# A helical minibinder against an actinomycete HIT domain-containing protein

The surface this binder covers, on a HIT domain-containing protein from Actinomycetes, combines a helix near the C-terminus with neighbouring loops. The helix presents leucines flanked by charged side chains, while the loops offer prolines and aromatic rings.

Target sequence: MYTLVNPPVGLIANLPSPRHTRYKSEVGTSTCAICAKHRGTGPLVSPRIFEDDFVVVTHRPPPPHGRSVPGYVFVETRRHVSGLPSLSEPEALAIARAVWRVSRVLDSELTPEFVFSAIAGRSVPHFHQHVFVRPFGAPSSVSWNDVDSWDEAPRLDEAELALLCRRISLGFEPGQ

Starting binder: NKKAKEAIQDMTLKIYLRLEILLAVVKRMIKKNGGGSPTSKALKKLAKIIRKMAKKAKKVMQK

Predicted complex (target, then binder):
């Protein structure tokens, strides 16, 4: 439940977020799991879907040797900043555009019942916006933000997710 | 060639995911109908067919 609002994996909540303190003035890029992901290291490294000067879009990684429900992505700032009020205007606009673009591609590629989005960030104090699908057929007992609790939900391994992420990346090409 | 192979993988991924969703729905219908009914038995046969199709699609998708 709690973990499902944030990317699950230990998700990221992988073990206590070292920065469970809110908005420290100190910016710990060396200890930030998302900064590490952007450098290509750490437990959150996952397929990149899109990136520009302001944002990185990634798929939520599967657990080690495991599988993940497809269509759960993050739109992350490149800069280590903690929440909406800290975004510059160009960053806010870049985030919004990326969220919109990825939601359309998720809709096209996965034909879900819904595409949802949320901003939380209690555990990882580096801005990221969740964009994720609810598949058709999910039972009503499965909460809107908790497709992981649906045991029968389709899941992909790392190689299959990479294939999906290549498809999503192609949908980010300009001109549509 | 390489482009054709990627296109087959892409389409097969979509098919695989839809089959897995359908399988999950059928399994839930089986559970709601209770065991032993003619409807439940027919749904179980359908689930087996869907599972076989999903398994084949997964193999094609992975190569």
């Amino acid at each position: 439940m709690y973990t499902l609002v944030n990317p699950p994996v230990g998700l990221i909540a992988n073990l206590p977020s070292p920065r469970h303190t809110r908005y420290k003035s100190e910016v710990g890029t060396s200890t930030c799991a998302i900064c590490a992901k952007h450098r290509g290291t750490g437990p959150l490294v996952s397929p990149r879907i899109f990136e520009d000067d302001f944002v990185v879009v990634t798929h939520r990684p599967p657990p080690p040797h495991g599988r993940s429900v497809p269509g759960y992505v993050f739109v992350e700032t490149r800069r280590h900043v903690s929440g909406l009020p800290s975004l510059s205007e160009p960053e806010a606009l870049a985030i919004a555009r990326a969220v919109w673009r990825v939601s359309r591609v998720l809709d096209s590629e996965l034909t879900p019942e819904f595409v949802f989005s949320a901003i939380a960030g209690r555990s990882v104090p580096h801005f990221h916006q969740h964009v994720f699908v609810r598949p058709f057929g999910a039972p009503s007992s499965v909460s809107w933000n908790d497709v992981d609790s649906w045991d029968e939900a389709p899941r992909l391994d790392e190689a299959e997710l990479a294939l999906l992420c290549r498809r999503i990346s192609l949908g980010f090409e300009p001109g549509q | 060639n390489k482009k054709a192979k990627e296109a087959i993988q892409d389409m097969t991924l979509k098919i695989y995911l839809r089959l897995e969703i359908l399988l999950a729905v059928v399994k839930r219908m089986i559970k709601k109908n209770g065991g032993g009914s003619p409807t439940s038995k027919a749904l179980k046969k359908l689930a087996k067919i869907i599972r076989k199709m999903a398994k084949k699609a997964k193999k094609v998708m992975q190569k």

The 63-residue binder lays its first helix across the target's Leu156, Leu163 and Leu164, between Arg166 and Arg167 at one end and Phe136 and Trp150 at the other. Its second helix reaches the target's Glu160. Below, residues numbered up to 63 are the binder's, and all higher numbers are the target's.

Every structure and binding outcome here is computed, not measured. Each mutant is made from, and compared with, the best design so far.

## E6K + L17P + Q62E

The binder's Glu6 rests against the target's Arg166 and Leu17 against Leu156, while Gln62 grazes Asp157 and Glu160. The modelled interaction gets weaker, and no reliable pose emerges. Proline may disrupt the helix, and both new charges would face like charges.

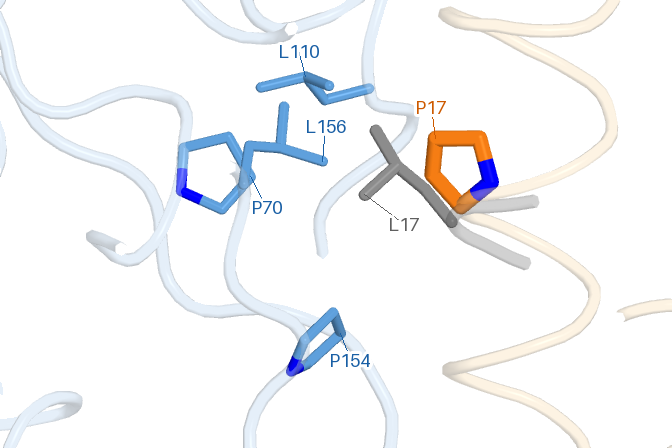
L17P near the target's Leu110 and Leu156; in close-ups, old side chains are gray, new ones orange and target residues blue. Throughout, dashed lines are the polar contacts of just the one model drawn; only those that persist from model to model count as bonds in the text.

## K14H + A24M + Q62Y

Lys14 lies near the target's like-charged Arg167, Ala24 meets Trp150 and Glu152, and Gln62 skims Asp157 and Glu160. This mutant is a poorer predicted binder. Its placement is uncertain, so crowding by methionine is only a guess.

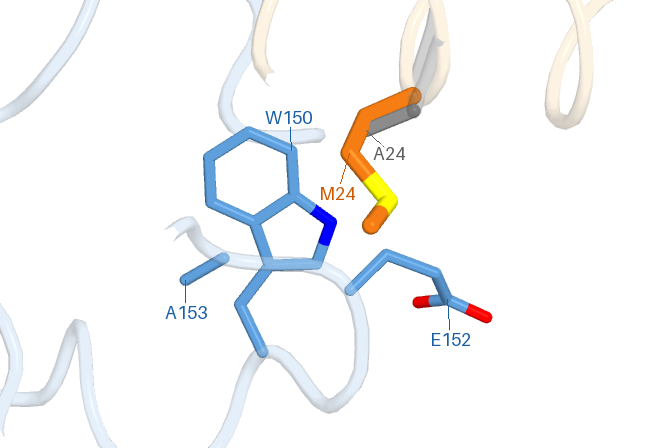
A24M, laid onto the earlier pose, beside the target's Trp150 and Glu152.

## Q9Y + K14N + M61I

Gln9 and Met61 both touch the target's Leu163, Met61 also meets Glu160, and Lys14 neighbours Arg167. The calculation disfavors these swaps and finds no convincing pose. Reshaping the side chains around Leu163 may outweigh any relief of charge repulsion.

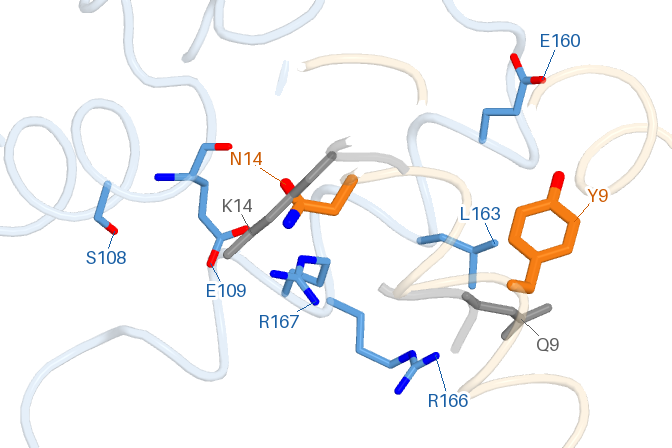
K14N and Q9Y with the target's Leu163 and Arg167.

## D10L + Q62H

Asp10 forms salt bridges with the target's Arg166 and Arg167, while Gln62 hardly reaches Asp157 and Glu160. The modelled interaction gets much stronger, and both swaps are carried forward.

Leu10 packs against Leu163 and Arg167, and its backbone hydrogen-bonds to Arg167. His62 hydrogen-bonds to Asp157 and Glu160, and Leu17 moves from Leu156 to Leu110. Arginine has a hydrocarbon stem, and covering it may be worth more than exposed salt bridges, though either swap could drive the gain.

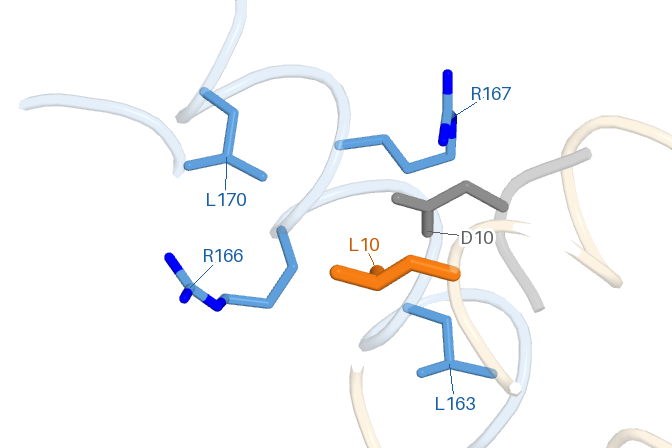
D10L among the target's Leu163, Arg166 and Arg167.

## L10Q + R28H

Leu10 covers the target's Leu163 and Arg167; Arg28 now pairs with Glu113 and leans on Phe136. The swaps are predicted to weaken binding greatly. Gln10 keeps only Arg167 and His28 touches Pro139 instead, suggesting a loss of grip at both ends of the helix.

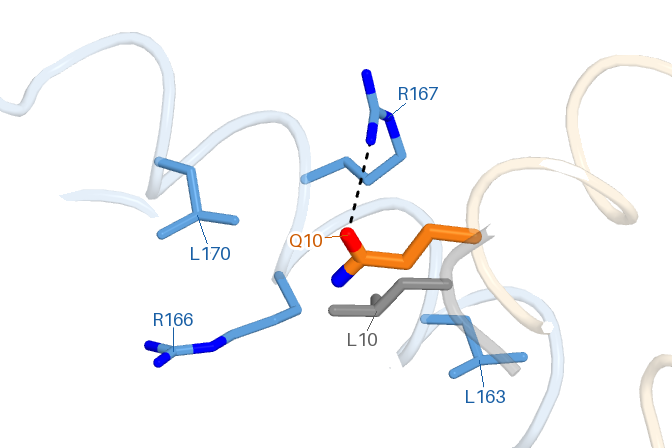
L10Q beside the target's Leu163 and Arg167.

## Q9S + L13K + Y16Q + R18V

Gln9 touches the target's Leu163 and Tyr16 touches Leu156. Leu13 contacts both, plus Leu164 and Arg167, while Arg18 hydrogen-bonds to the backbone of Ser108 and Glu109. The result is a far poorer predicted binder with no dependable pose. Placing charged lysine among leucines is a plausible cause.

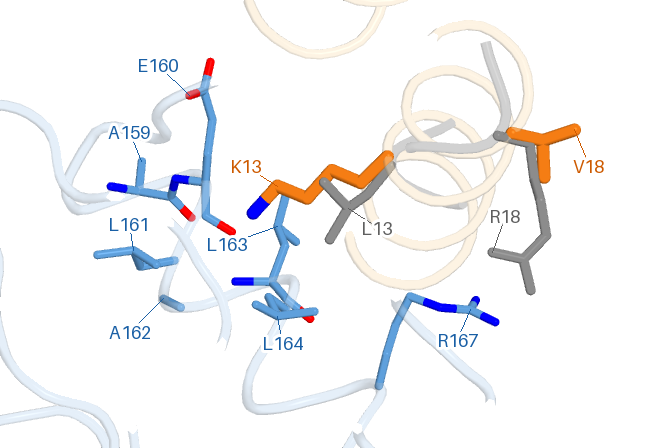
L13K and R18V, laid onto the earlier pose, with the target's Leu163 and Leu164.

## L10D + R18H + A24Y + K58H

Leu10 sits on the target's Leu163 and Arg167, Arg18 binds the Ser108 and Glu109 backbone, and Ala24 touches Phe136. Lys58, near Arg67, bonds to Glu160 and the Arg155 backbone. This combination is strongly disfavored by the calculation. Without a trustworthy pose, lost packing and lost polar bonds cannot be told apart.

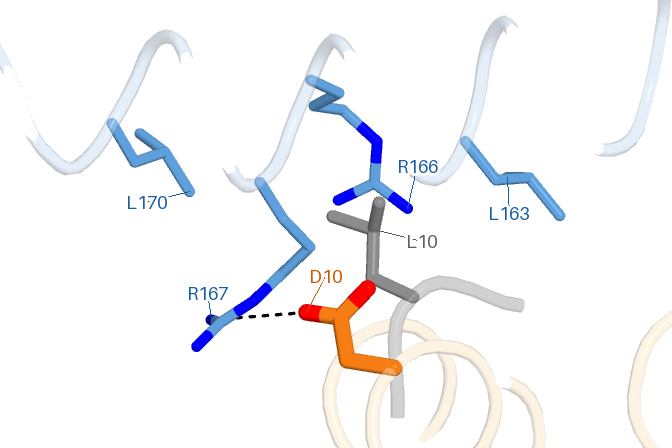
L10D near the target's Leu163, Arg166 and Arg167.

## L10D + R28S

Again Leu10 starts on the target's Leu163 and Arg167, with Arg28 on Glu113 and Phe136. The modelled interaction gets much weaker. Asp10 regains its arginine salt bridges but leaves Leu163, and Ser28 only brushes the loops. Charge pairing seems a poor substitute for leucine packing, although Ser28 may share responsibility.

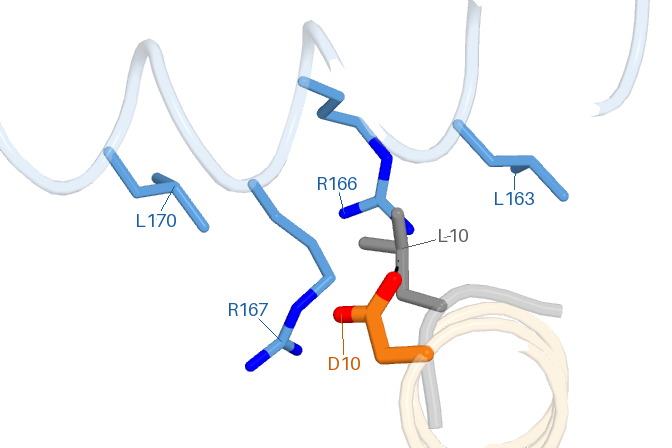
L10D facing the target's Arg166 and Arg167.

## L10D + L13I + V25A + H62S

Leu10 and Leu13 cover the target's helix around Leu163, Val25 touches Phe136, and His62 bonds to Asp157 and Glu160. Predicted binding weakens sharply, leaving no credible pose. Removing both Leu10 and His62 could explain this, so it says little about Ile13 or Ala25.

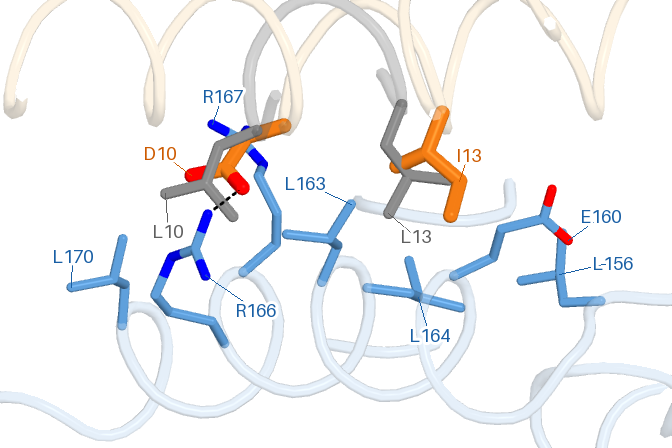
L13I and L10D with the target's Leu163, Leu164 and Arg167.

## L10Y + K14D + Y16F + A24V

Leu10 and Lys14 lie against the target's Arg167, Tyr16 against Leu156 and Ala24 against Phe136. This is a much poorer predicted binder. Tyr10 reaches further, to Arg166 and Leu170, Phe16 keeps Leu156, and Val24 meets Gly137 and Trp150. However, Asp14 approaches the like-charged Glu109 and Leu17 leaves Leu110, which may offset the wider coverage.

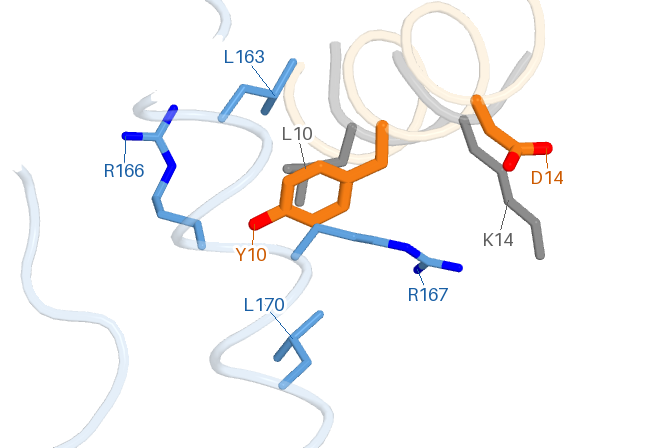
L10Y and K14D with the target's Arg166, Arg167 and Leu170.

## L10F + R18N + V25T + R28I

Leu10 contacts the target's Leu163 and Arg167, and Arg18 the Ser108 and Glu109 backbone. Val25 and Arg28 share Phe136, with Arg28 also bridging to Glu113. The calculation disfavors this mutant. The binder shifts, putting Phe10 on Glu109, Leu164 and Arg167. Asn18, Thr25 and Ile28 make little contact, probably loosening its hold on the loops.

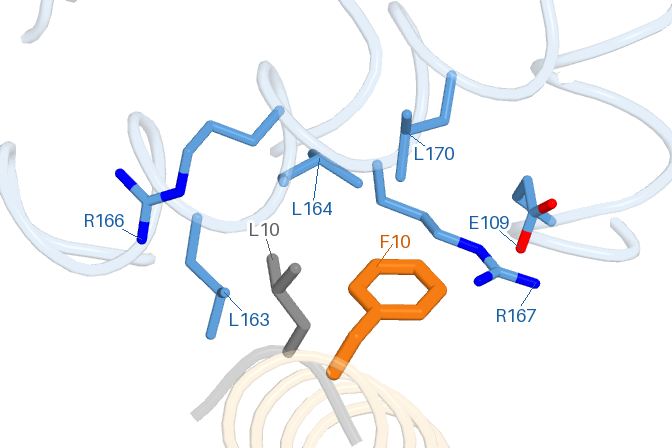
L10F with the target's Glu109, Leu164 and Arg167.

## V25W + K58H

Val25 rests on the target's Phe136, while Lys58 bonds to Glu160 and the Arg155 backbone. A large weakening of binding is predicted. Trp25 finds no stable partner despite its size, and His58 retains just a hydrogen bond to Glu160. Losing the salt bridge may matter, as may losing contact with Phe136.

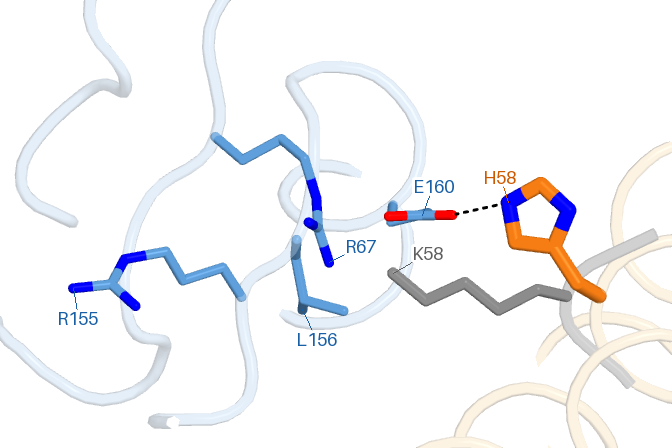
K58H near the target's Arg155 and Glu160.

## E20L + K27R + R28T

Glu20 lies on the target's Pro154, Lys27 has no lasting partner, and Arg28 engages Glu113 and Phe136. The mutant is a better predicted binder and becomes the best design so far.

Leu20 stays on Pro154, Arg27 reaches Glu152, and Thr28 barely meets the loops. Leucine plausibly suits the nonpolar proline ring better than glutamate does. Arg28 proves dispensable here, hinting that its removal alone need not explain the earlier losses.

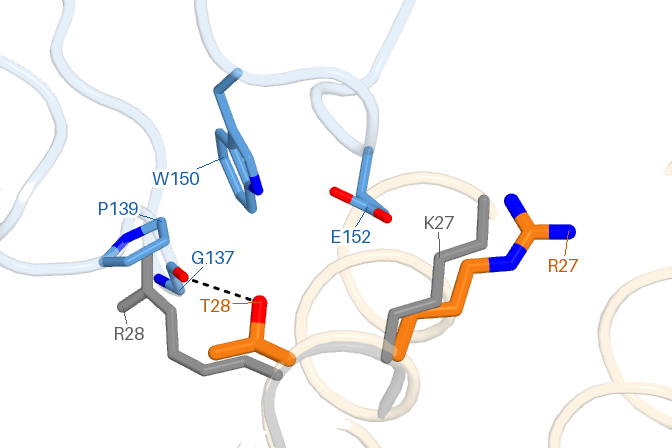
R28T and K27R, with the old binder laid onto the new pose, near the target's Pro139 and Glu152.

## E6R + I21T + A24D + R27L

Glu6 now pairs with the target's Arg166, Ile21 touches Pro154, Ala24 nestles against Trp150, Glu152 and Pro154, and Arg27 meets Glu152. The modelled interaction gets far weaker, with no settled pose. Repulsion is a reasonable suspect, since Arg6 would face Arg166 and Asp24 would face Glu152.

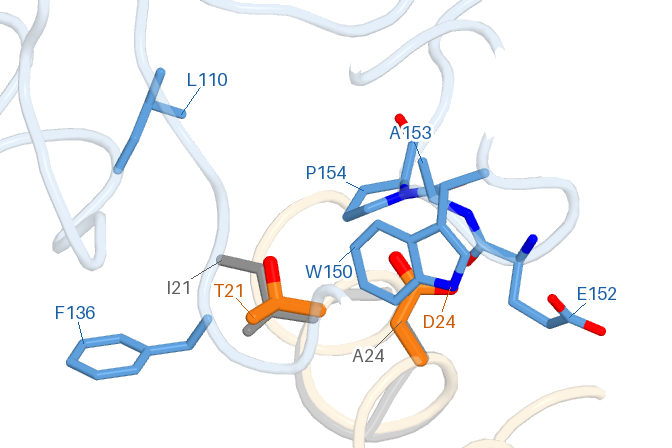
A24D and I21T, laid onto the earlier pose, near the target's Glu152 and Pro154.

## L10I + L13N

Leu10 covers the target's Leu163 and Arg167, and Leu13 covers Glu160, Leu163 and Leu164. The pair is heavily disfavored by the calculation. Ile10 touches only Arg167, while Asn13 keeps Leu163 and hydrogen-bonds to the Glu160 and Leu164 backbone. These bonds apparently fail to repay the lost nonpolar packing.

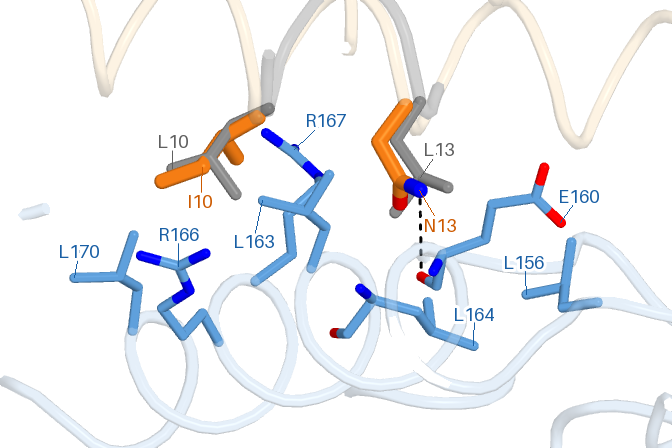
L13N and L10I with the target's Glu160, Leu163, Leu164 and Arg167.

## E6Q + Y16K + A24G + V25I

Glu6 pairs with the target's Arg166, Tyr16 spans Leu156 and Glu160, Ala24 sits against Trp150, Glu152 and Pro154, and Val25 grazes Phe136. Predicted binding is much weaker. Ile25 packs against Phe136, but Gln6 and Gly24 hardly touch anything. Lys16 leaves Leu156 and salt-bridges to Glu160, perhaps displacing Lys58 and His62, which both lose their bonds to it.

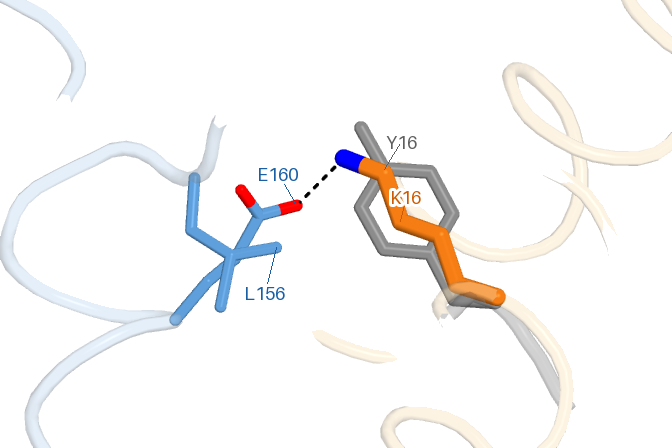
Y16K beside the target's Leu156 and Glu160.

## E6L + L13I + A24G + V25A

Glu6 bridges to the target's Arg166, and Leu13 contacts Glu160, Leu163 and Leu164. Ala24 rests by Trp150, Glu152 and Pro154, with Val25 skimming Phe136 and Gly137. These swaps are predicted to strengthen binding, and all are kept.

Leu6 packs against Arg166, and Ile13 adds Leu156 and Arg167 to its partners. Gly24 and Ala25 make little contact, but their small size may let the helix settle closer, as Thr28 now hydrogen-bonds to Trp150. Ile13, Gly24 and Ala25 each appeared in a disfavored mutant, a warning against judging a swap by its companions.

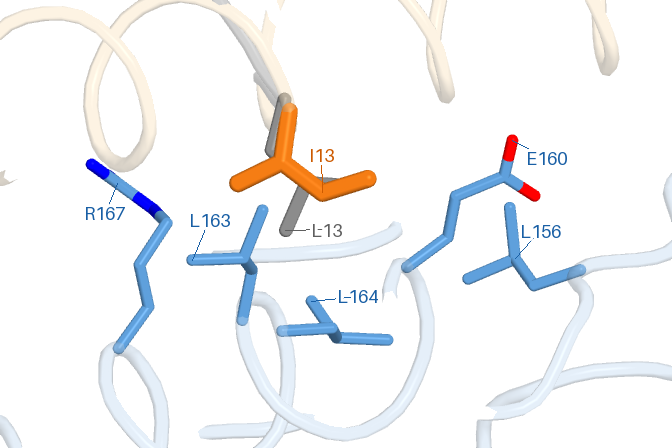
L13I among the target's Leu156, Leu163, Leu164 and Arg167.

## K14Q + G24R + T28Y + M61W

Lys14 leans on the target's Arg167, Gly24 skims Trp150 and Glu152, Thr28 engages Pro139 and Trp150, and Met61 meets Glu160 and Leu163. The mutant is a far poorer predicted binder and cannot be placed with confidence. The much bulkier side chains at 24, 28 and 61 may not fit.

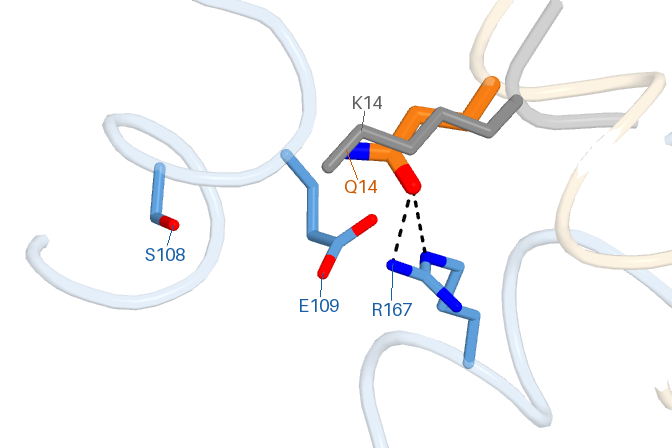
K14Q near the target's Ser108, Glu109 and Arg167.

## L10F + R18E + T28R

Leu10 touches the target's Leu163, Arg166 and Arg167, Arg18 bonds to the Ser108 and Glu109 backbone, and Thr28 holds Pro139 and Trp150. The modelled interaction weakens substantially. Phe10 keeps its partners and adds Leu170, and Arg28 binds the Gly137 backbone. Glu18 cannot donate arginine's hydrogen bonds, and Leu17 leaves Pro70 and Leu110; these losses may outweigh the additions.

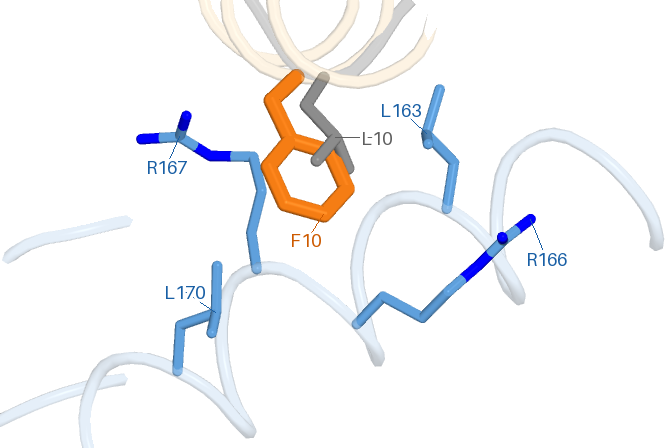
L10F with the target's Leu163, Arg166, Arg167 and Leu170.

## The final design

The best design overall combines D10L + Q62H, E20L + K27R + R28T and E6L + L13I + A24G + V25A. It is a far better predicted binder than the start, with a confidently modelled interface.

Final binder: NKKAKLAIQLMTIKIYLRLLILLGAVRTMIKKNGGGSPTSKALKKLAKIIRKMAKKAKKVMHK

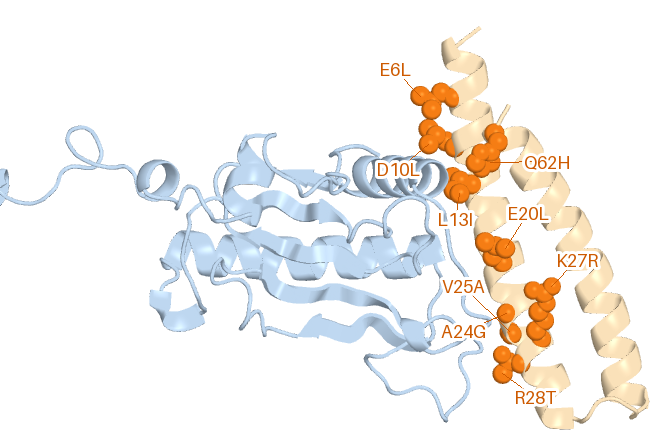
The final complex, with the target pale blue, the binder pale orange and side chains that differ from the start as orange spheres.

## What this target wants

The predictions favor a nonpolar stripe along the binder's first helix. Leu6 and Leu10 cover the target's Arg166 and Arg167, Ile13 sits among Leu156, Leu163 and Leu164, Leu17 meets Pro70 and Leu110, and Leu20 and Ile21 cover Pro154. Tyr16 and Met61 add packing around Glu160. Since swaps always came in groups, each position's preference is an inference.

Polar side chains are favored at the edges: Arg18 for the Ser108 and Glu109 backbone, Arg27 and Lys31 for Glu152, Thr28 for Trp150, and Lys58 and His62 for Glu160. Small residues appear to suit positions 24 and 25.

The calculations argue against polar residues at 10 and 13, proline at 17, bulk at 24 and 25, and new charges facing like charges. Aromatic rings at 10 can reach more of the target, but no mutant carrying one is favored over its leucine parent.